Recognition of DsrF by a nanobody

The target is DsrF, an intracellular sulfur oxidation protein from Oceanospirillales, and the chain shown may be a single domain of it.

Target sequence: MASLCILSSHTPYGSTLVRDGIETLLVAASYDLDTALVALGPGILQLLKEQAPDALPGKNTSSMLMALELYGVESVYVCQEDLHEYGLTCEDLLIETKAIARSELAGLLSSFDHVLNF

The binder is a 125-residue nanobody, numbered sequentially along its chain.

Starting sequence: QVQLVESGGGLVQAGGSLRLACIASGRTSSIRRMAWFRQAPGKEREFVAAITRRTGFEYYGESVKGRFTISRDNAKNTVYLQMNRLKPEDTAVYFCAAAVRGSNNRRQPEGYAFWGQGTQVTVSS

A model of the two together, with the target as the first chain:
Amino acid sequence: MASLCILSSHTPYGSTLVRDGIETLLVAASYDLDTALVALGPGILQLLKEQAPDALPGKNTSSMLMALELYGVESVYVCQEDLHEYGLTCEDLLIETKAIARSELAGLLSSFDHVLNF
Amino acid sequence: QVQLVESGGGLVQAGGSLRLACIASGRTSSIRRMAWFRQAPGKEREFVAAITRRTGFEYYGESVKGRFTISRDNAKNTVYLQMNRLKPEDTAVYFCAAAVRGSNNRRQPEGYAFWGQGTQVTVSS
């Protein structure tokens, strides 16, 4: 069974990269690929709860993120150091995530057959 | 075709601990996730905990969060449930289950294709 990790490292503002990454993830999961999302740096911003009125990166993005479990996406990771640099914890995020140390990222990514960066 | 065998059930006093194990055999490479469910007499099966095979991502039922810990040993095809601070209401038959798809039913019995026979856990006051 093929495995795919979507590495999301770009701001959700000012481009469609984050949305394109989430769409790719959902398509792969719909074909029952073993899938995960890893958010780094500004890519973490896509996961914030929509408590602010201008969560514009995705009037559809938060719906798509909340659908990840429905489509069978197995895991969502956030870089622990990057999360802390934003002053956040996993409890601040829209969906259930696991914080992973930056030092462990290479091992995690290498465990997948394919990694796509958005 | 996956076979699951539970062990570690028994009688324990309230406040005590038990560790359950589930050993998978057969086509274990097809397993995406393993879980524990429990069923008390006259009740529906309740989700307890799950762990994904590739990444070790853990999910817990609300009633056991903070008291139970799921873990795995992929080399032994074994999943464990460490149950601490047990209460009489934890009394149930505990079932191991295995999923072969990344189903949206992670916390529901329908998400699991293979089941063990169950092991009885009884917590006395």

The site on DsrF spans helical residues such as Ser30 and Glu69 to Tyr71, loop residues such as Asp32, Glu74 and Glu96, and strand residues including Asp34 and Ser75 to Tyr77. Every structure and outcome here comes from computation, not experiment. Each candidate is made from the best design so far, the incumbent, and compared with it. Mutations always refer to the nanobody, which begins without a reliable modelled position on the target.

The first candidate, p.Arg32Asp in CDR1, is predicted to be deleterious. It reverses a charge, which might be unwelcome near an acidic surface, but neither version docks convincingly enough to show a cause.

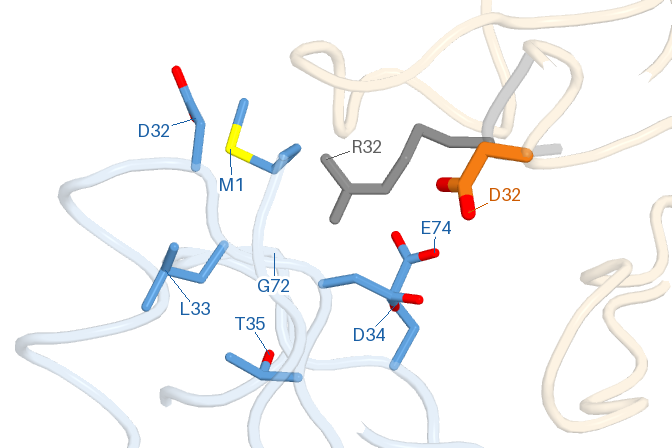
The p.Arg32Asp mutation near target Asp32, Asp34 and Glu74, with the old side chain gray, the new one orange and target residues blue. Only one of the repeated predictions is pictured each time, with dashes for its possible hydrogen bonds; a bond that most other predictions lack is treated as absent in the text.

At the same position, p.Arg32Lys is predicted to be neutral, and the incumbent stays. Lysine retains the positive charge, which may be why it fares better than aspartate, though the docking remains uncertain.

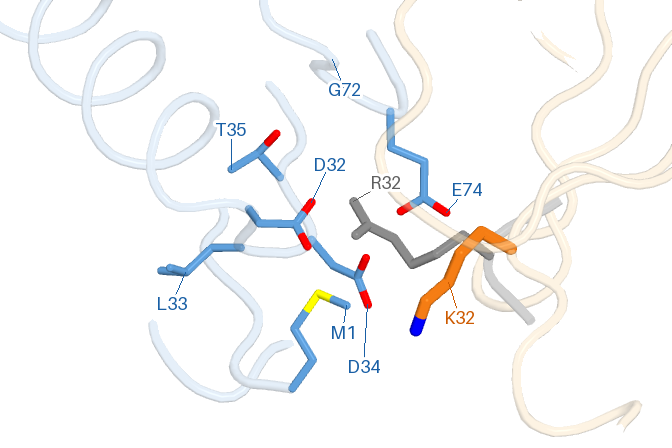
The p.Arg32Lys mutation near target Asp32, Asp34 and Glu74.

For p.Arg32Tyr + p.Thr55Asn, the prediction is deleterious. CDR1 trades its charge at position 32 for an aromatic ring while CDR2 gains an amide. With no dependable complex, neither mutation can be singled out.

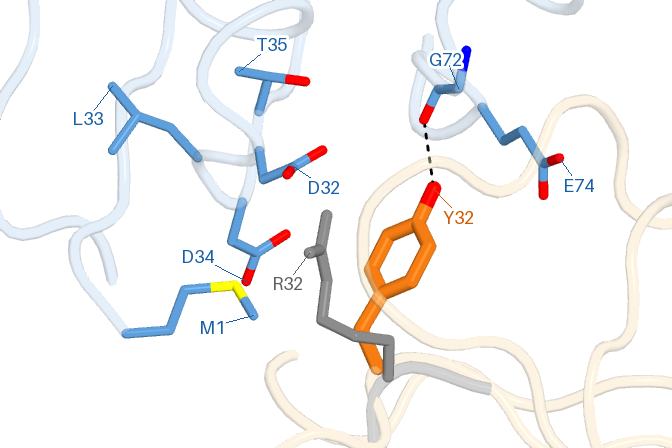
The p.Arg32Tyr mutation near target Met1, Asp32 and Glu74.

The CDR3 pair p.Val100Ile + p.Gly102Arg is predicted to be deleterious. Both add bulk, and losing glycine restricts the backbone, but there are no trustworthy contacts to explain the result.

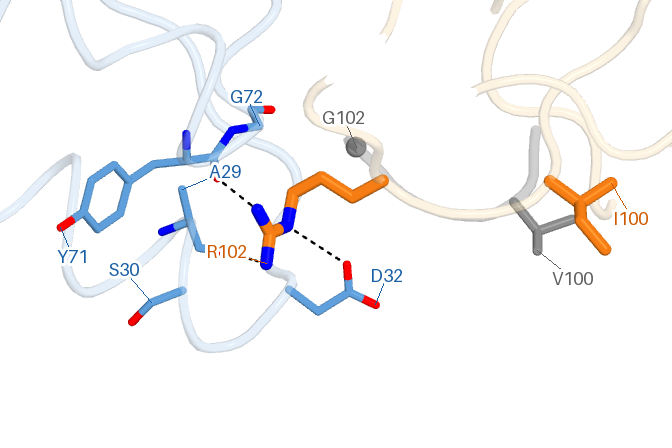
The p.Val100Ile and p.Gly102Arg mutations near target Ser30, Asp32 and Tyr71.

In CDR2, p.Thr55Tyr has a deleterious predicted effect. Replacing a small polar side chain with a large ring leaves the nanobody's placement unresolved and the cause unknown.

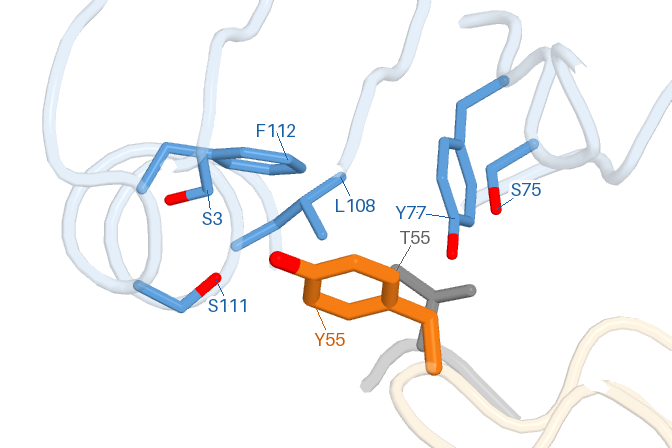
The p.Thr55Tyr mutation near target Tyr77, Ser111 and Phe112.

Also in CDR2, p.Tyr59Phe is predicted to be neutral and is not retained. It removes only a hydroxyl, whose value is hard to judge without a defined interface.

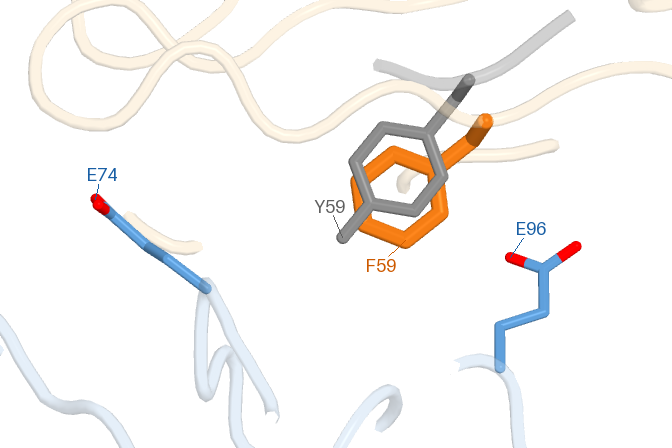
The p.Tyr59Phe mutation near target Glu74 and Glu96.

The CDR2 combination p.Thr52Leu + p.Phe57Tyr is predicted to be strongly beneficial and becomes the incumbent. A well-defined complex now appears. Nanobody Leu52 rests against target Glu74, while nanobody Tyr57 lies on target Ser75, Val76, Tyr77 and Lys98 and hydrogen-bonds to the Val76 backbone. Leucine offers more nonpolar surface than threonine, and tyrosine adds a polar tip to an existing ring. Either could help fix the loop in place, and this candidate does not separate them.

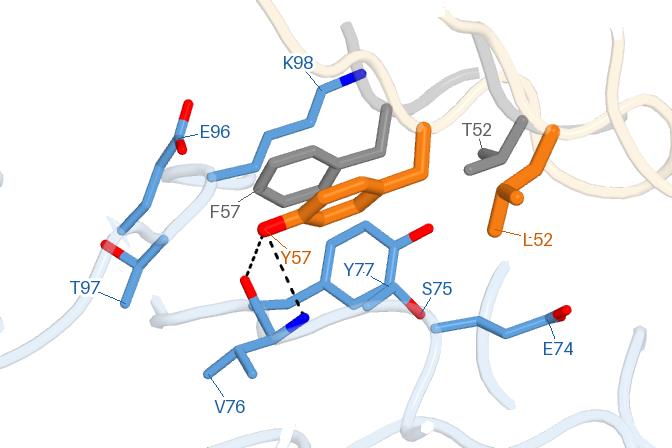
The p.Thr52Leu and p.Phe57Tyr mutations near target Glu74, Val76, Tyr77 and Lys98.

Next, p.Arg33Met + p.Tyr57Arg is predicted to be strongly deleterious. The defined binding mode disappears. Nanobody Arg33, in CDR1, has no persistent target contact to lose, so suspicion falls on position 57, where a flexible cation replaces a well-seated ring beside target Lys98. An indirect effect of Met33 remains possible.

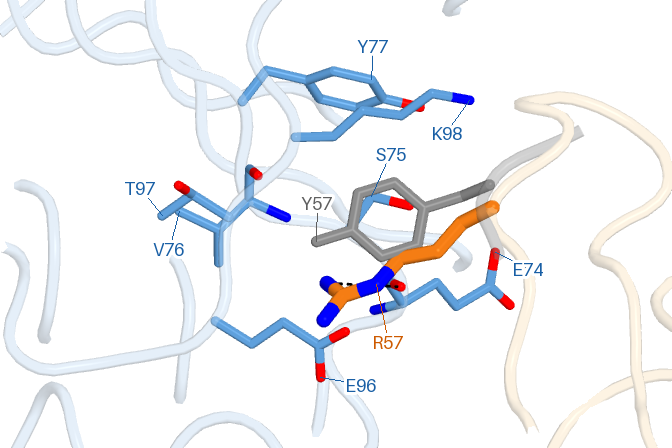
The p.Tyr57Arg mutation near target Val76, Tyr77 and Lys98.

With p.Tyr57His + p.Arg101Gly, the predicted effect is strongly deleterious. Again the nanobody has no reliable placement. Histidine is aromatic but shorter than tyrosine and may not reach the target's Val76 backbone. In CDR3, Arg101 only grazes target Asp32, though glycine there removes a charge and could loosen the loop.

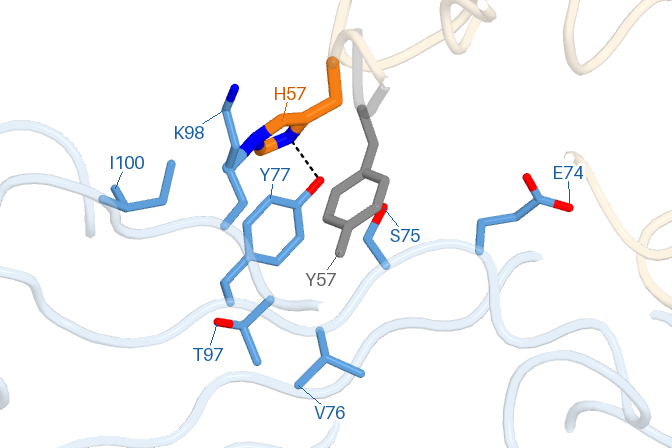
The p.Tyr57His mutation near target Ser75, Val76 and Tyr77.

The candidate p.Arg32Lys + p.Arg107His is predicted to be strongly deleterious. In the incumbent, nanobody Arg32 forms salt bridges with target Asp32 and Glu74, hydrogen-bonds to the backbone of Asp32 and Leu33, and touches Met1 and Asp34. Arg107 of CDR3 pairs with target Glu69 and Glu96. The mutant no longer docks convincingly, plausibly because lysine lacks arginine's broad array of hydrogen-bond donors and histidine is short and mostly uncharged. The earlier tolerance of Lys32 came without a defined interface, so it cannot clear that mutation here.

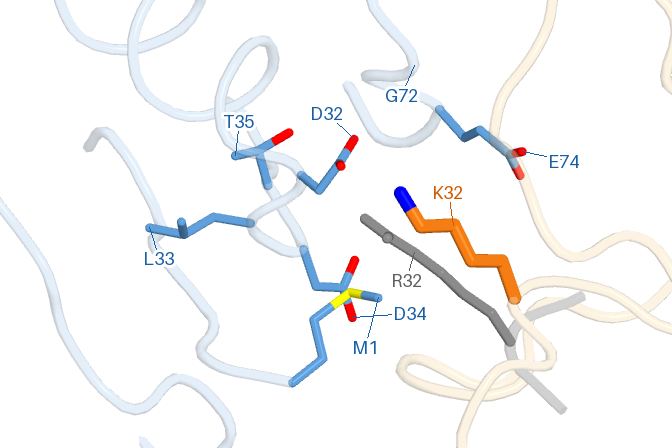
The p.Arg32Lys mutation near target Asp32, Leu33 and Glu74.

In CDR3, p.Ser103Ala + p.Asn104Arg is predicted to be beneficial, and both mutations pass into the incumbent. Where nanobody Ser103 merely brushes target Gly72, Ala103 sits against Gly72 and Glu74. Nanobody Asn104 touches target Leu70 and hydrogen-bonds to its backbone, whereas the longer Arg104 reaches the backbone of target Ser30 instead. Closer packing, the new hydrogen bond or added positive charge could each contribute.

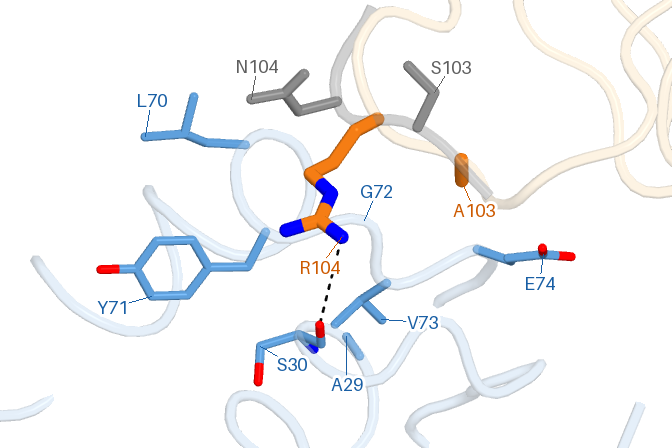
The p.Ser103Ala and p.Asn104Arg mutations near target Ser30, Leu70, Gly72 and Glu74.

Farther along CDR3, p.Gln108Glu is predicted to be neutral and is left behind. Neither side chain makes lasting contact with DsrF, which is consistent with a charge being tolerated there.

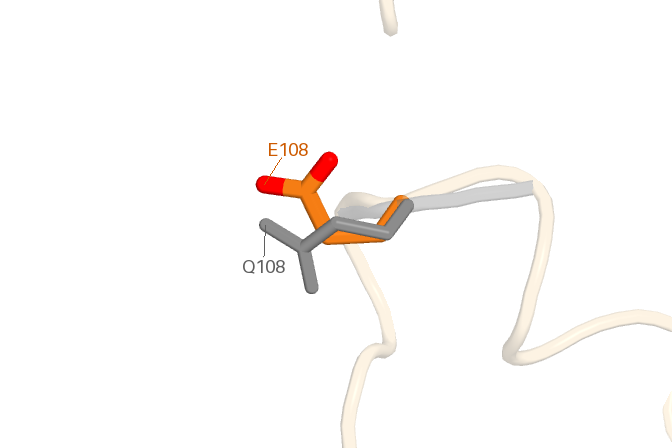
The p.Gln108Glu mutation, with no target residue near enough to be drawn.

The prediction for p.Tyr59Phe + p.Arg106Lys is strongly deleterious. Nanobody Tyr59 hydrogen-bonds to the backbone of target Glu74, but phenylalanine only skims Glu74 and Glu96. In CDR3, Lys106 still lies against target Glu69, yet lacks the hydrogen bond that Arg106 makes to the target's Val73 backbone. Two chemically conservative mutations thus remove two backbone interactions, a likely cause of the decline, although their shares are unknown.

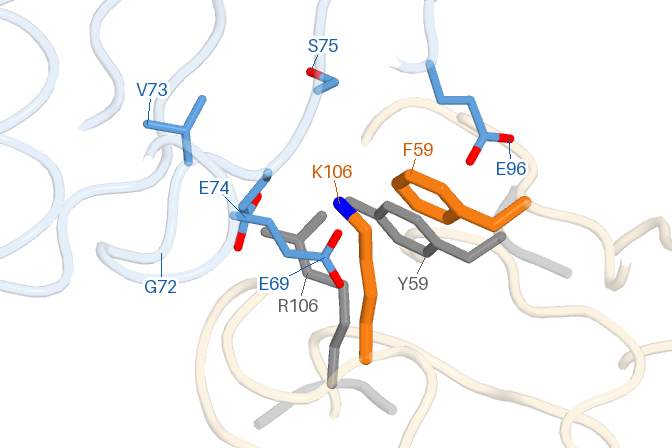
The p.Tyr59Phe and p.Arg106Lys mutations near target Glu69, Val73 and Glu74.

On its own, the reversion p.Tyr57Phe is predicted to be strongly deleterious. The ring still covers target Ser75, Tyr77 and Lys98, and even adds packing on Val76 and Thr97, but the hydrogen bond to the Val76 backbone is gone. This isolates the hydroxyl and suggests that broader packing cannot replace its bond. It also fits the poor showing of the arginine and histidine candidates at this position.

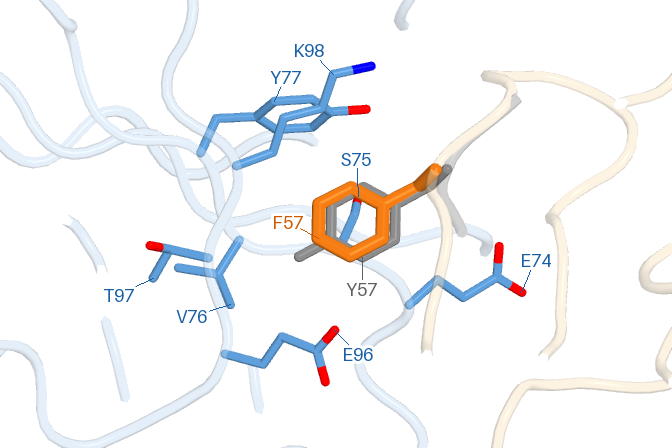
The p.Tyr57Phe mutation near target Val76, Tyr77, Thr97 and Lys98.

The single mutation p.Arg106Leu has a strongly deleterious predicted effect. Leucine barely reaches target Glu69 and cannot hydrogen-bond through its side chain to the Val73 backbone. Nanobody Tyr57 gains packing on target Val76, without rescuing the candidate. Since Lys106 keeps the charge and also misses the Val73 bond, the position seems to need arginine's reach and donor geometry.

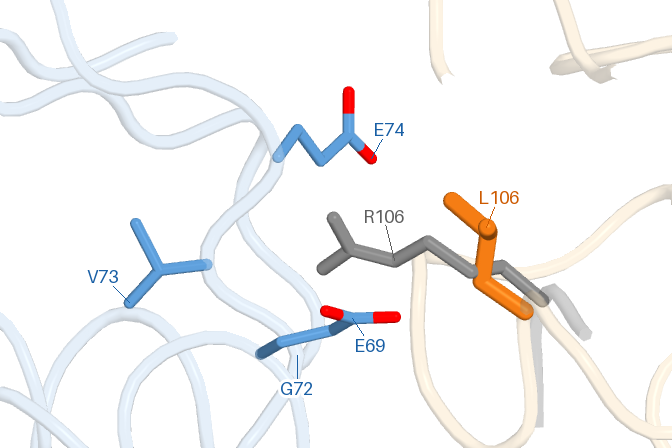
The p.Arg106Leu mutation near target Glu69 and Val73.

Near the end of CDR3, p.Ala113Asp is predicted to be strongly beneficial and gives a new incumbent. Neither residue holds a contact with DsrF. Nanobody Tyr57 gains packing on target Val76, but it also does so with Leu106, so the contacts do not explain the improvement. An effect on loop conformation is conceivable.

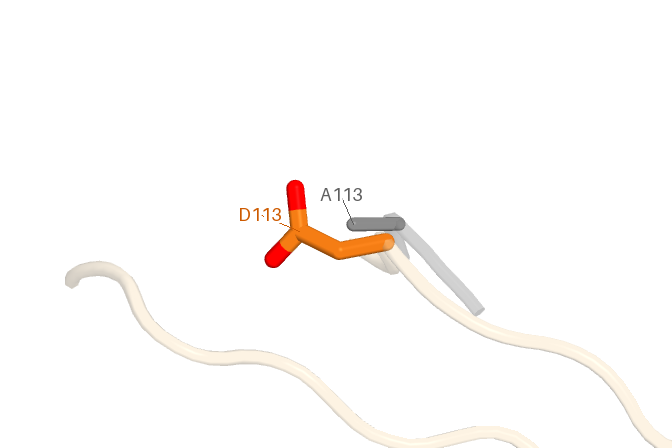
The p.Ala113Asp mutation, with no target residue near enough to be drawn.

The pair p.Arg32Leu + p.Leu52Arg is predicted to be strongly deleterious. Nanobody Leu32 touches only target Met1, giving up arginine's salt bridges to Asp32 and Glu74 and its bond to the Asp32 backbone. Nanobody Arg52 keeps the packing on target Glu74 and forms salt bridges with it and Asp34. Elsewhere, nanobody Arg54 loses a hydrogen bond to target Ser111, and framework Lys65 loses its salt bridge to target Glu96. Relocating the positive charge apparently disturbs the wider network, though either mutation could be responsible.

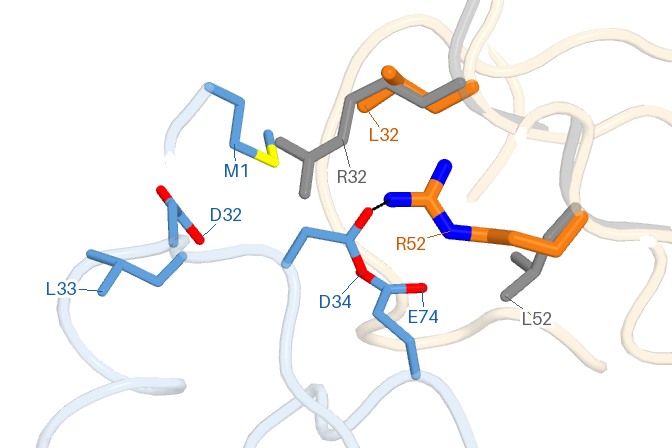
The p.Arg32Leu and p.Leu52Arg mutations near target Met1, Asp32, Asp34 and Glu74.

The best design overall carries p.Thr52Leu + p.Phe57Tyr + p.Ser103Ala + p.Asn104Arg + p.Ala113Asp. It is predicted to be far better than the start and has a confidently modelled interface.

Final sequence: QVQLVESGGGLVQAGGSLRLACIASGRTSSIRRMAWFRQAPGKEREFVAAILRRTGYEYYGESVKGRFTISRDNAKNTVYLQMNRLKPEDTAVYFCAAAVRGARNRRQPEGYDFWGQGTQVTVSS

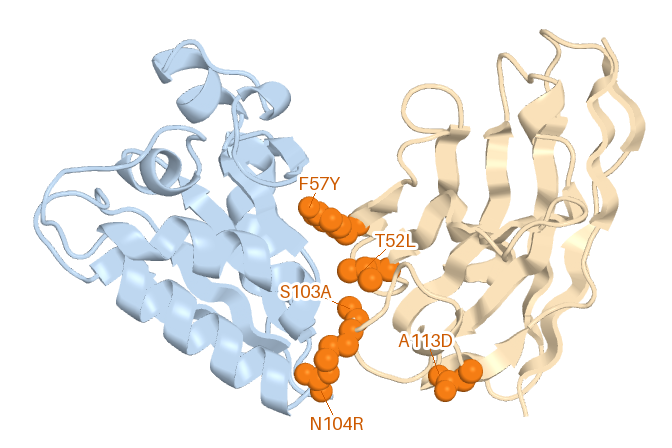
The final complex, with DsrF pale blue, the nanobody pale orange and side chains that differ from the start as orange spheres.

The predictions favor a binder that meets the acidic residues of DsrF with positive charges and its exposed backbone with hydrogen bonds. The clearest preferences are for nanobody Tyr57, bonded to the backbone of target Val76, and nanobody Arg106, which in the final model bonds to the Val73 backbone and pairs with Glu69. Nanobody Tyr59 adds a bond to the target's Glu74 backbone. Around these, nanobody Arg32 pairs with target Asp32 and Glu74, Arg54 with Asp34, Lys65 with Glu96, and Arg107 with Glu69 and Glu96.

Nonpolar nanobody Leu52 and small Ala103 suit the surface around target Glu74. Nanobody Gly102 bonds through its backbone to target Asp32, and Arg104 ends up against target Tyr71. Nanobody Asp113 is favored despite lying outside the contacts. The models argue against removing the interface tyrosines' hydroxyls, shortening or neutralizing the contact arginines, or assuming that a salt bridge gained at one position repays one lost at another.